The target is a DUF4325 domain-containing protein from Hyphomicrobiales.

Target sequence: MTALSAHTGSLPKRNSAIDQVDVGRDFSKTTGGRYRKLGPFSGEQFRQEWLVPKMKSAIETGERFRVRIDTVSRSYQPSFLDEAFAGLVRDEGFSKPDVQRLLVIVSDEPRFQKYKALAESYINSVN

Starting nanobody, numbered sequentially along the chain: QVQLQESGGGLVQAGGSLRLSCTVSGRTFSLKTLGWFRQAAGKGREFVAAMRWSDGKTYHTDSVKGRFTISKDSAKNTMYLQMNSLKPEDTAVYYCAHSYAYNKPGEEKRYDNWGQGTQVTVSS

In silico complex, binder last:
């Protein structure tokens, strides 16, 4: 773990956007489908175990949190993204403005940008 | 995290009135939904009323409509439950509760923080 040396600067403004959730590293390299009942590592499971606690903390502090999605080894199923992210509004009852303001979906890898856009579209489409 | 404290419970004769208070402290900028629940001896906890803190929209269970009124004093971070025309079946421990969410205000599992409860006893 030699990456630790990269954080030695005394400057208070290092824009270290710490990823509070990293899908591939924290949850699964091979995410599943929509619901727990359909198989492991579902969007429902990810939402309940990882996103909900972070949303509650973010609401309490007013501080945004970052969810990195470009660390998985395969494609995301659209149903995974819909259940995980739009389910925050649809099923967990967080307000859409809070989710849009506090949750930041992150992808530096170009091939995952479409999944970031899709997840954001699903959030925006919830009534 | 928010903390909740109920007050105003007591013994009252049927037909009487009581006003319950729920004072909220801690991280009050995170308030979203506050609710009242009650639990009669030997029964589960049931929804009574709730309020969306931002705009004051209210929700009531059918059995208390017209008799109970929920309100707030934003300056004091206090929610009230005005209970009129009390009946013996209103006898219960009354709890206030807080949710970080806006939907399904009647569902107990939606609420994240709970007060200790205040006893209301309505005698005939």
């Amino acid at each position: 773990m030699t990456a630790l040396s990269a954080h030695t600067g005394s400057l208070p403004k290092r824009n270290s956007a710490i990823d509070q959730v990293d899908v591939g590293r924290d949850f699964s390299k091979t995410t599943g489908g929509r619901y727990r009942k359909l198989g492991p590592f579902s969007g429902e499971q990810f939402r309940q175990e990882w996103l909900v606690p972070k949303m509650k903390s973010a609401i309490e502090t007013g501080e945004r949190f970052r969810v990195r999605i470009d660390t998985v080894s395969r494609s995301y199923q659209p149903s995974f993204l819909d259940e995980a992210f739009a389910g925050l509004v649809r099923d967990e009852g967080f307000s859409k403005p809070d989710v849009q303001r506090l949750l930041v979906i992150v992808s530096d890898e170009p091939r995952f940008q479409k999944y970031k856009a899709l997840a954001e579209s699903y959030i925006n489409s919830v009534n | 995290q928010v903390q909740l404290q109920e007050s105003g419970g007591g013994l009252v004769q049927a037909g009487g009135s009581l006003r319950l208070s729920c004072t909220v402290s801690g991280r009050t900028f995170s308030l979203k939904t506050l609710g009242w629940f009650r639990q009669a001896a030997g029964k589960g906890r049931e929804f009574v009323a709730a309020m969306r803190w931002s705009d004051g929209k209210t929700y009531h269970t059918d059995s208390v409509k017209g008799r109970f009124t929920i309100s707030k004093d934003s300056a004091k971070n206090t929610m009230y439950l005005q209970m009129n025309s009390l009946k013996p079946e209103d006898t219960a421990v009354y709890y206030c509760a807080h949710s970080y969410a806006y939907n399904k205000p009647g569902e107990e599992k939606r609420y994240d923080n709970w007060g200790q409860g205040t006893q209301v006893t309505v005698s005939s």

All structures and effects on binding described here come from computation, not experiment.

The first variant carries p.Asp112Ile in CDR3, where the aspartate rests against target Lys56 and forms a salt bridge with it. The mutation is predicted to weaken binding greatly, so the starting design remains the incumbent, the best so far. The variant cannot be placed reliably on the target. Isoleucine has no charge to offer the lysine, which is the likely problem.

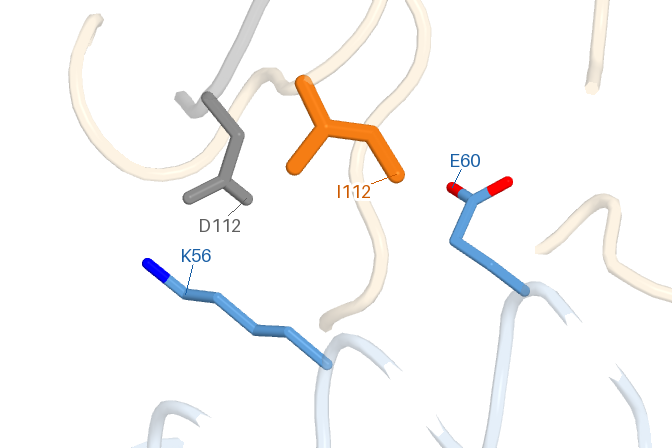
The p.Asp112Ile site, with the old side chain in gray, the new one in orange, and target Lys56 and Glu60 in blue. In every panel, a dashed line is a polar contact in that particular model; the text counts only contacts that most of the models share.

Next, p.Ala101Asn changes a CDR3 alanine that lies against target Gly93. It is predicted to be very harmful. No dependable binding mode emerges, so contacts cannot explain the loss, but a larger, polar side chain may not fit so close to the target's loop.

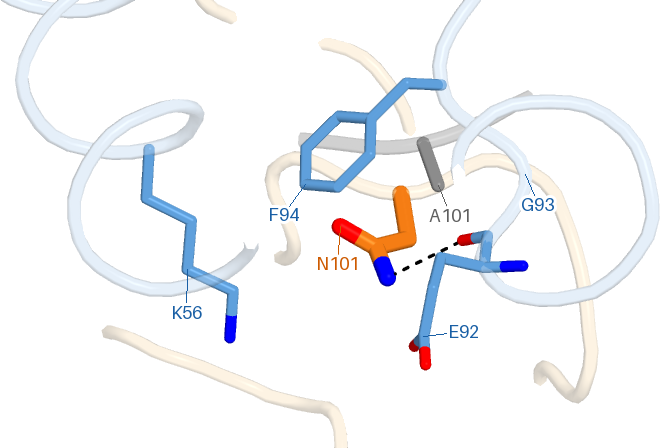
The p.Ala101Asn site with target Lys56, Glu92, Gly93 and Phe94.

Two CDR3 mutations come together in p.Tyr100Trp and p.Asn103Phe. The tyrosine lies across target Lys56, Ile59 and Glu60 and hydrogen-bonds to that glutamate, while the asparagine touches target Gly93. The pair is predicted to diminish binding sharply. The complex's arrangement becomes uncertain; added bulk is a plausible cause, though neither mutation can be singled out.

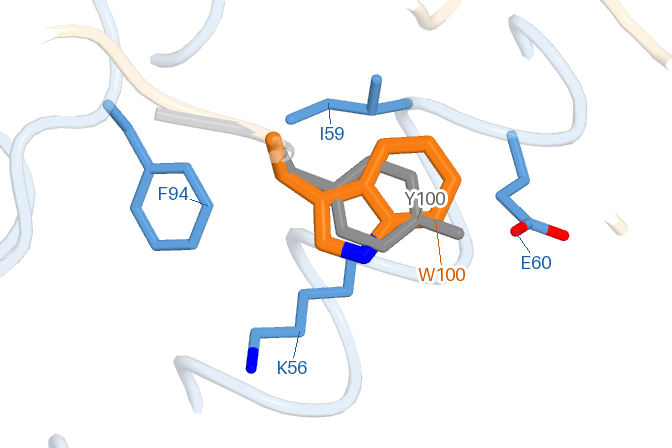
The p.Tyr100Trp site, with the variant laid onto the incumbent's pose, beside target Lys56, Ile59, Glu60 and Phe94.

Another variant combines p.Tyr100Phe, at the same tyrosine, with p.Arg110Gly. This CDR3 arginine hydrogen-bonds to the backbone of target Asp91 and Glu92 and forms a salt bridge with the latter. Binding is predicted to weaken greatly, and the model offers no trustworthy placement. Phenylalanine lacks the hydroxyl that could bond to target Glu60, and glycine removes a side chain and may loosen the loop. Either could be responsible.

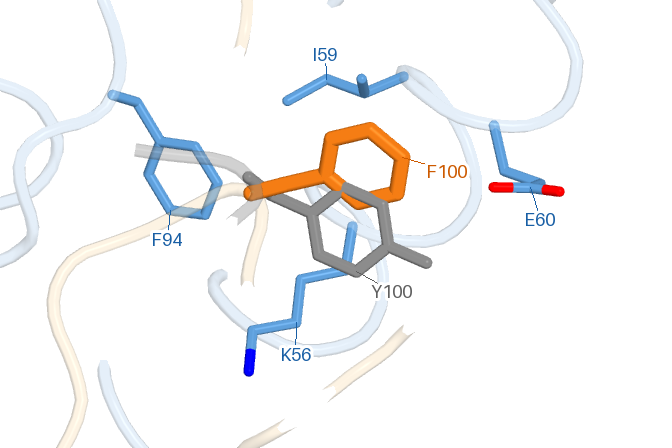
The p.Tyr100Phe site with target Lys56, Ile59, Glu60 and Phe94.

The mutations p.Arg27Asn and p.Asp112Glu alter a CDR1 arginine that leans on target Glu60 and the aspartate paired with target Lys56. Together they are predicted to boost binding greatly, and this variant becomes the incumbent. Binder Asn27 hydrogen-bonds to both the backbone and side chain of target Glu60, while binder Glu112 keeps the salt bridge. Elsewhere, binder Lys32 gains contact with target Ile59, binder Gln1 stops resting against target Glu60, and binder Arg110 loses its salt bridge. The short amide's hydrogen bonds may explain the gain, but the longer acid could also contribute.

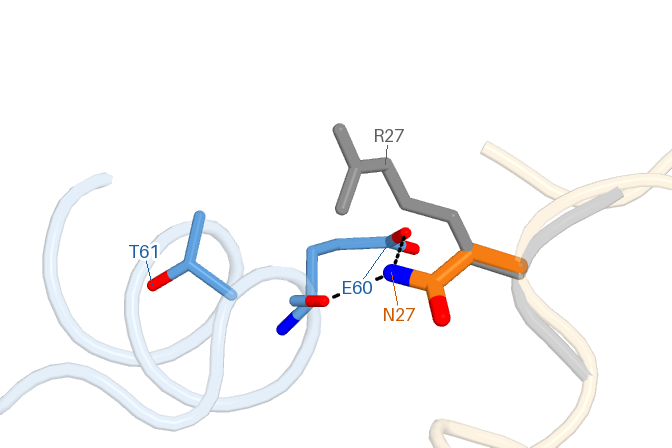
The p.Arg27Asn site with target Glu60 and Thr61.

On this background, p.Lys32Arg replaces the CDR1 lysine that touches target Ile59 and pairs with target Asp98. It is predicted to be helpful and is carried forward. Arginine keeps the salt bridge, gives up the isoleucine contact and sits near the like-charged target Arg101, while binder Tyr100 gains contact with target Phe94. The broad guanidinium group may engage the aspartate well enough to outweigh the repulsion.

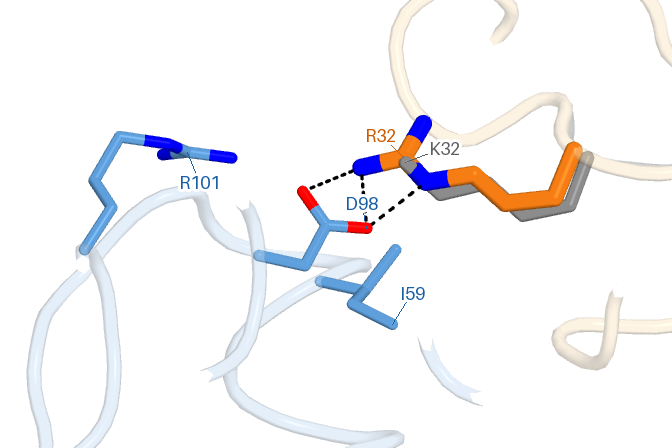
The p.Lys32Arg site with target Ile59, Asp98 and Arg101.

Also in CDR1, p.Ser30Arg replaces a serine nestled against target Ile59 and Glu60. The prediction is a large weakening of binding. The arginine still touches target Ile59 and hydrogen-bonds to its backbone, but brings another positive charge near target Arg101. Binder Asn27 loses a hydrogen bond to target Glu60, binder Phe29 loses contact with that glutamate, and binder Tyr100 leaves target Phe94. Repulsion and crowding probably cost more than the new contacts return.

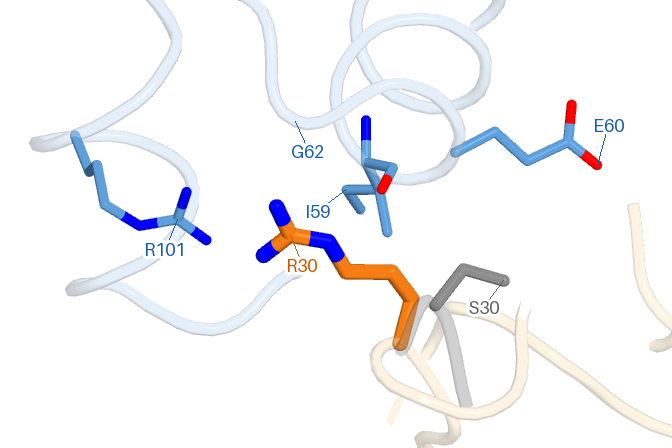
The p.Ser30Arg site with target Ile59, Glu60, Gly62 and Arg101.

The next variant pairs p.Phe29Ala with p.Tyr102Thr. The CDR1 phenylalanine lies against target Glu60 and Thr61; the CDR3 tyrosine touches target Ser95 and makes a backbone-to-backbone hydrogen bond with target Gly93. The combination is predicted to strengthen binding, and both mutations join the incumbent. Binder Ala29 has no persistent contact, whereas binder Thr102 keeps the backbone bond and adds another hydrogen bond to the same glycine. Binder Ser30 gains a hydrogen bond to target Glu60, and binder Asn103 loses one to the backbone of target Asp91. Smaller side chains may let the loops settle better, although their separate effects are unknown.

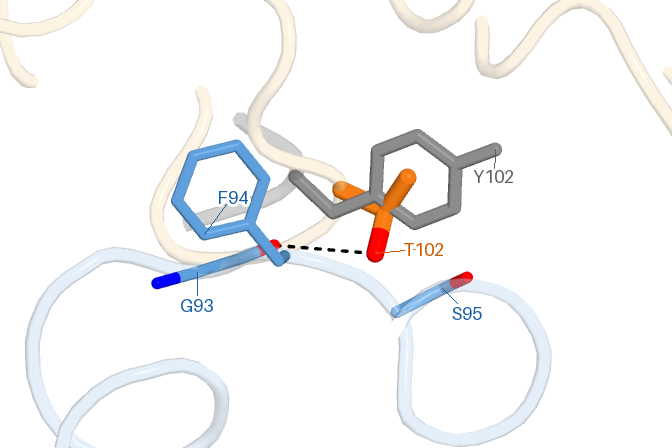
The p.Tyr102Thr site with target Gly93, Phe94 and Ser95.

With p.Asn27Ala, a methyl group replaces the side chain of the residue that hydrogen-bonds to target Glu60 and its backbone. This is predicted to be harmful. Alanine makes no lasting contact, and binder Ser30 also loses its bond to the glutamate, suggesting that the asparagine supports a small polar network.

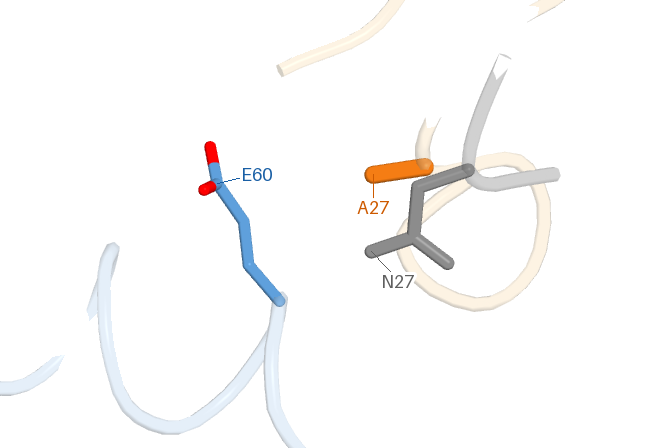
The p.Asn27Ala site with target Glu60.

Combining p.Asn27Arg and p.Arg32Lys restores two starting residues, replacing the asparagine bonded to target Glu60 and the arginine paired with target Asp98. Binding is predicted to diminish greatly. Binder Arg27 bonds only to the glutamate's backbone. Binder Lys32 keeps the salt bridge and touches target Ile59, yet remains near target Arg101. Binder Ser30 loses its hydrogen bond, and binder Tyr100 its contact with target Phe94. Both reversions probably contribute, given the earlier results at these positions.

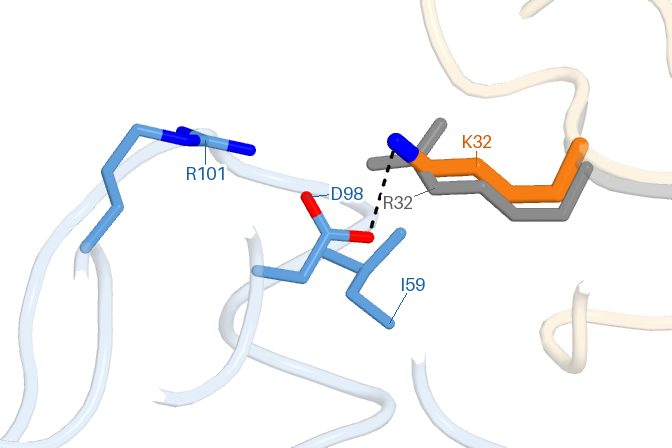
The p.Arg32Lys site with target Ile59, Asp98 and Arg101.

In CDR3, p.Tyr100Thr comes with p.Arg110His. The incumbent's tyrosine spans target Lys56, Ile59, Glu60 and Phe94, and its arginine hydrogen-bonds to the backbone of target Asp91. The variant is predicted to be very harmful. Threonine reaches only target Ile59, while histidine rests against target Glu92. Losing the ring's broad coverage and the tyrosine's hydrogen bond seems the likelier cause, though this pair alone cannot establish that.

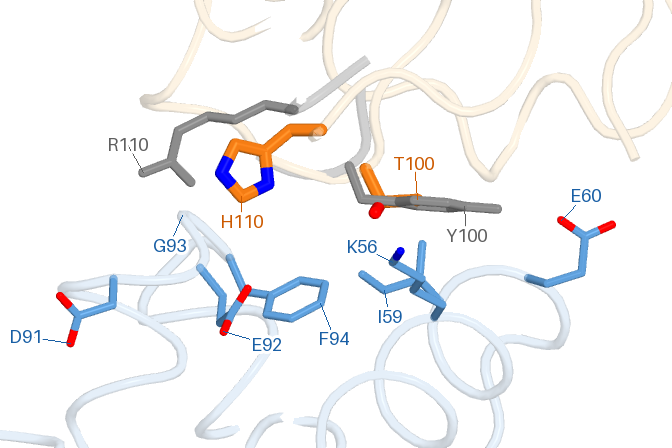
The p.Tyr100Thr and p.Arg110His sites with target Lys56, Ile59, Glu60, Asp91, Glu92, Gly93 and Phe94.

The pairing of p.Asn27Arg with p.Tyr100Thr changes two residues that both hydrogen-bond to target Glu60. It is predicted to weaken binding severely. The arginine bonds only to that residue's backbone, and the threonine touches only target Ile59. Binder Ser30 loses its hydrogen bond too, and binder Glu112 no longer lies snugly against target Lys56. Stripping the target glutamate's side chain of its partners likely accounts for much of the loss.

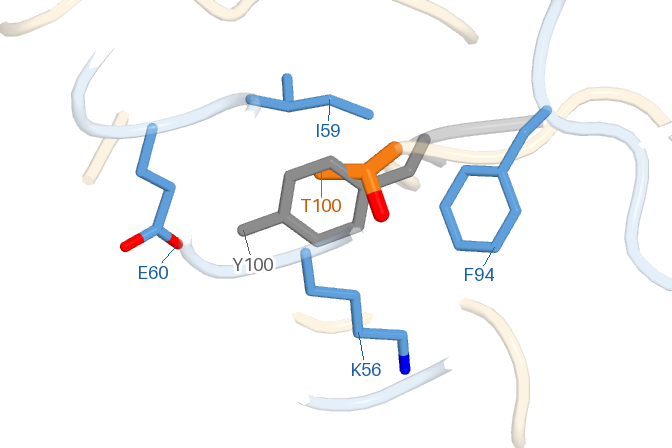
The p.Tyr100Thr site with target Lys56, Ile59, Glu60 and Phe94.

The single mutation p.Arg110Gln replaces the arginine bonded to the backbone of target Asp91. It is predicted to be harmless but no real help, and the incumbent stays. Glutamine only grazes target Asp91 and Glu92, which suggests that the arginine's charge and hydrogen bond add little in this background.

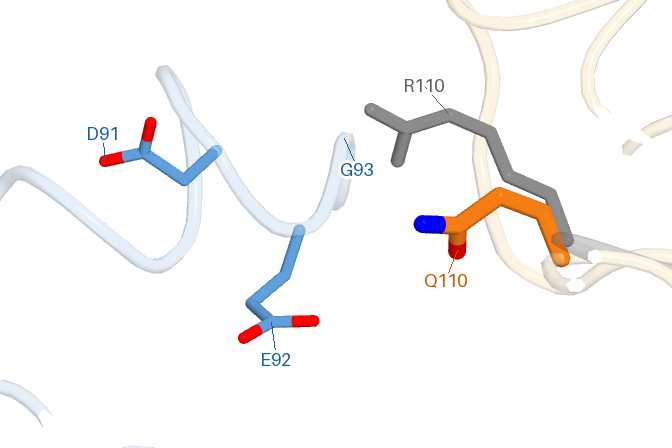
The p.Arg110Gln site with target Asp91, Glu92 and Gly93.

At the same arginine, with its bond to target Asp91, p.Arg110His now appears alone. It is predicted to boost binding, giving a new incumbent. Histidine lies against target Glu92, and binder Glu112 loses close packing with target Lys56 while keeping the salt bridge. A compact ring may fit this surface better than a flexible arginine or glutamine. The result also points to p.Tyr100Thr as the damaging member of their earlier pairing.

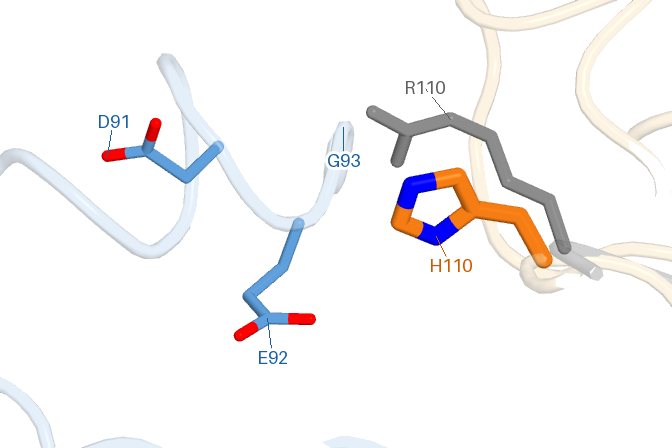
The p.Arg110His site with target Asp91, Glu92 and Gly93.

The mutation p.Glu112Tyr puts an aromatic ring in place of the acid paired with target Lys56. It is predicted to diminish binding and is not kept. Tyrosine lies against the lysine but cannot form a salt bridge. Binder Asn103 gains contact with target Gly93, and binder His110 bonds to the backbone of target Asp91, but these apparently do not make up for the lost charge pair.

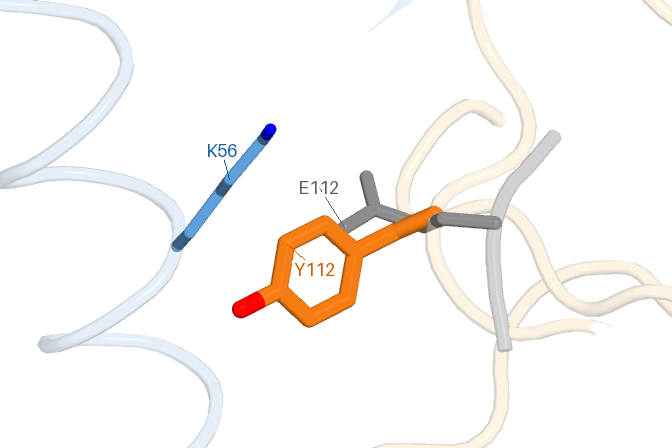
The p.Glu112Tyr site with target Lys56.

The best design overall carries p.Arg27Asn, p.Phe29Ala, p.Lys32Arg, p.Tyr102Thr, p.Arg110His and p.Asp112Glu. Together these are predicted to strengthen binding greatly over the start, and the interface is modelled with confidence.

Final sequence: QVQLQESGGGLVQAGGSLRLSCTVSGNTASLRTLGWFRQAAGKGREFVAAMRWSDGKTYHTDSVKGRFTISKDSAKNTMYLQMNSLKPEDTAVYYCAHSYATNKPGEEKHYENWGQGTQVTVSS

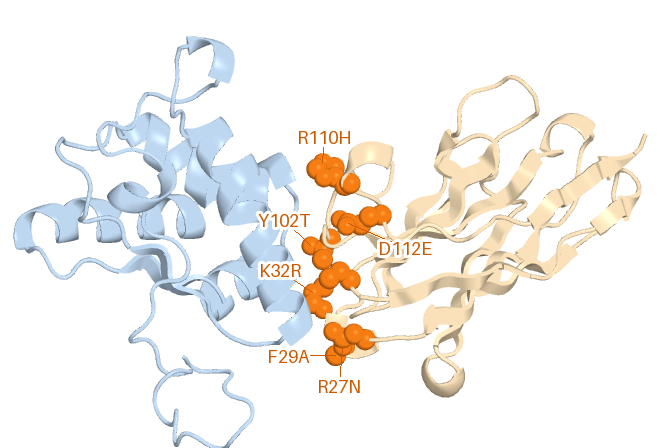
The whole final complex, with the target in pale blue, the binder in pale orange and side chains that differ from the start as orange spheres.

The predictions favor a binder that covers the target's helical Lys56, Ile59 and Glu60 and surrounds the glutamate with hydrogen bonds. Binder Tyr100 is central, supported by Asn27, a small polar Ser30 and the backbone of Gln1. Salt bridges add to this patch: an acid at binder position 112 meets target Lys56, and arginine, preferred over lysine at binder position 32, meets target Asp98.

Along target residues 90 to 93, the favored binder has a small Ala101, a backbone hydrogen bond from Thr102, further contacts from the unchanged Lys104, and histidine at position 110. Aromatic rings at binder positions 29 and 102 appear dispensable. In the binder, the predictions argue against removing the charge at 112, losing the amide at 27, enlarging 101 to asparagine, or placing a bulky positive residue at 30, near target Arg101. They also favor keeping binder Tyr100: every variant that replaces it is predicted to be very harmful, although each also carries a second mutation.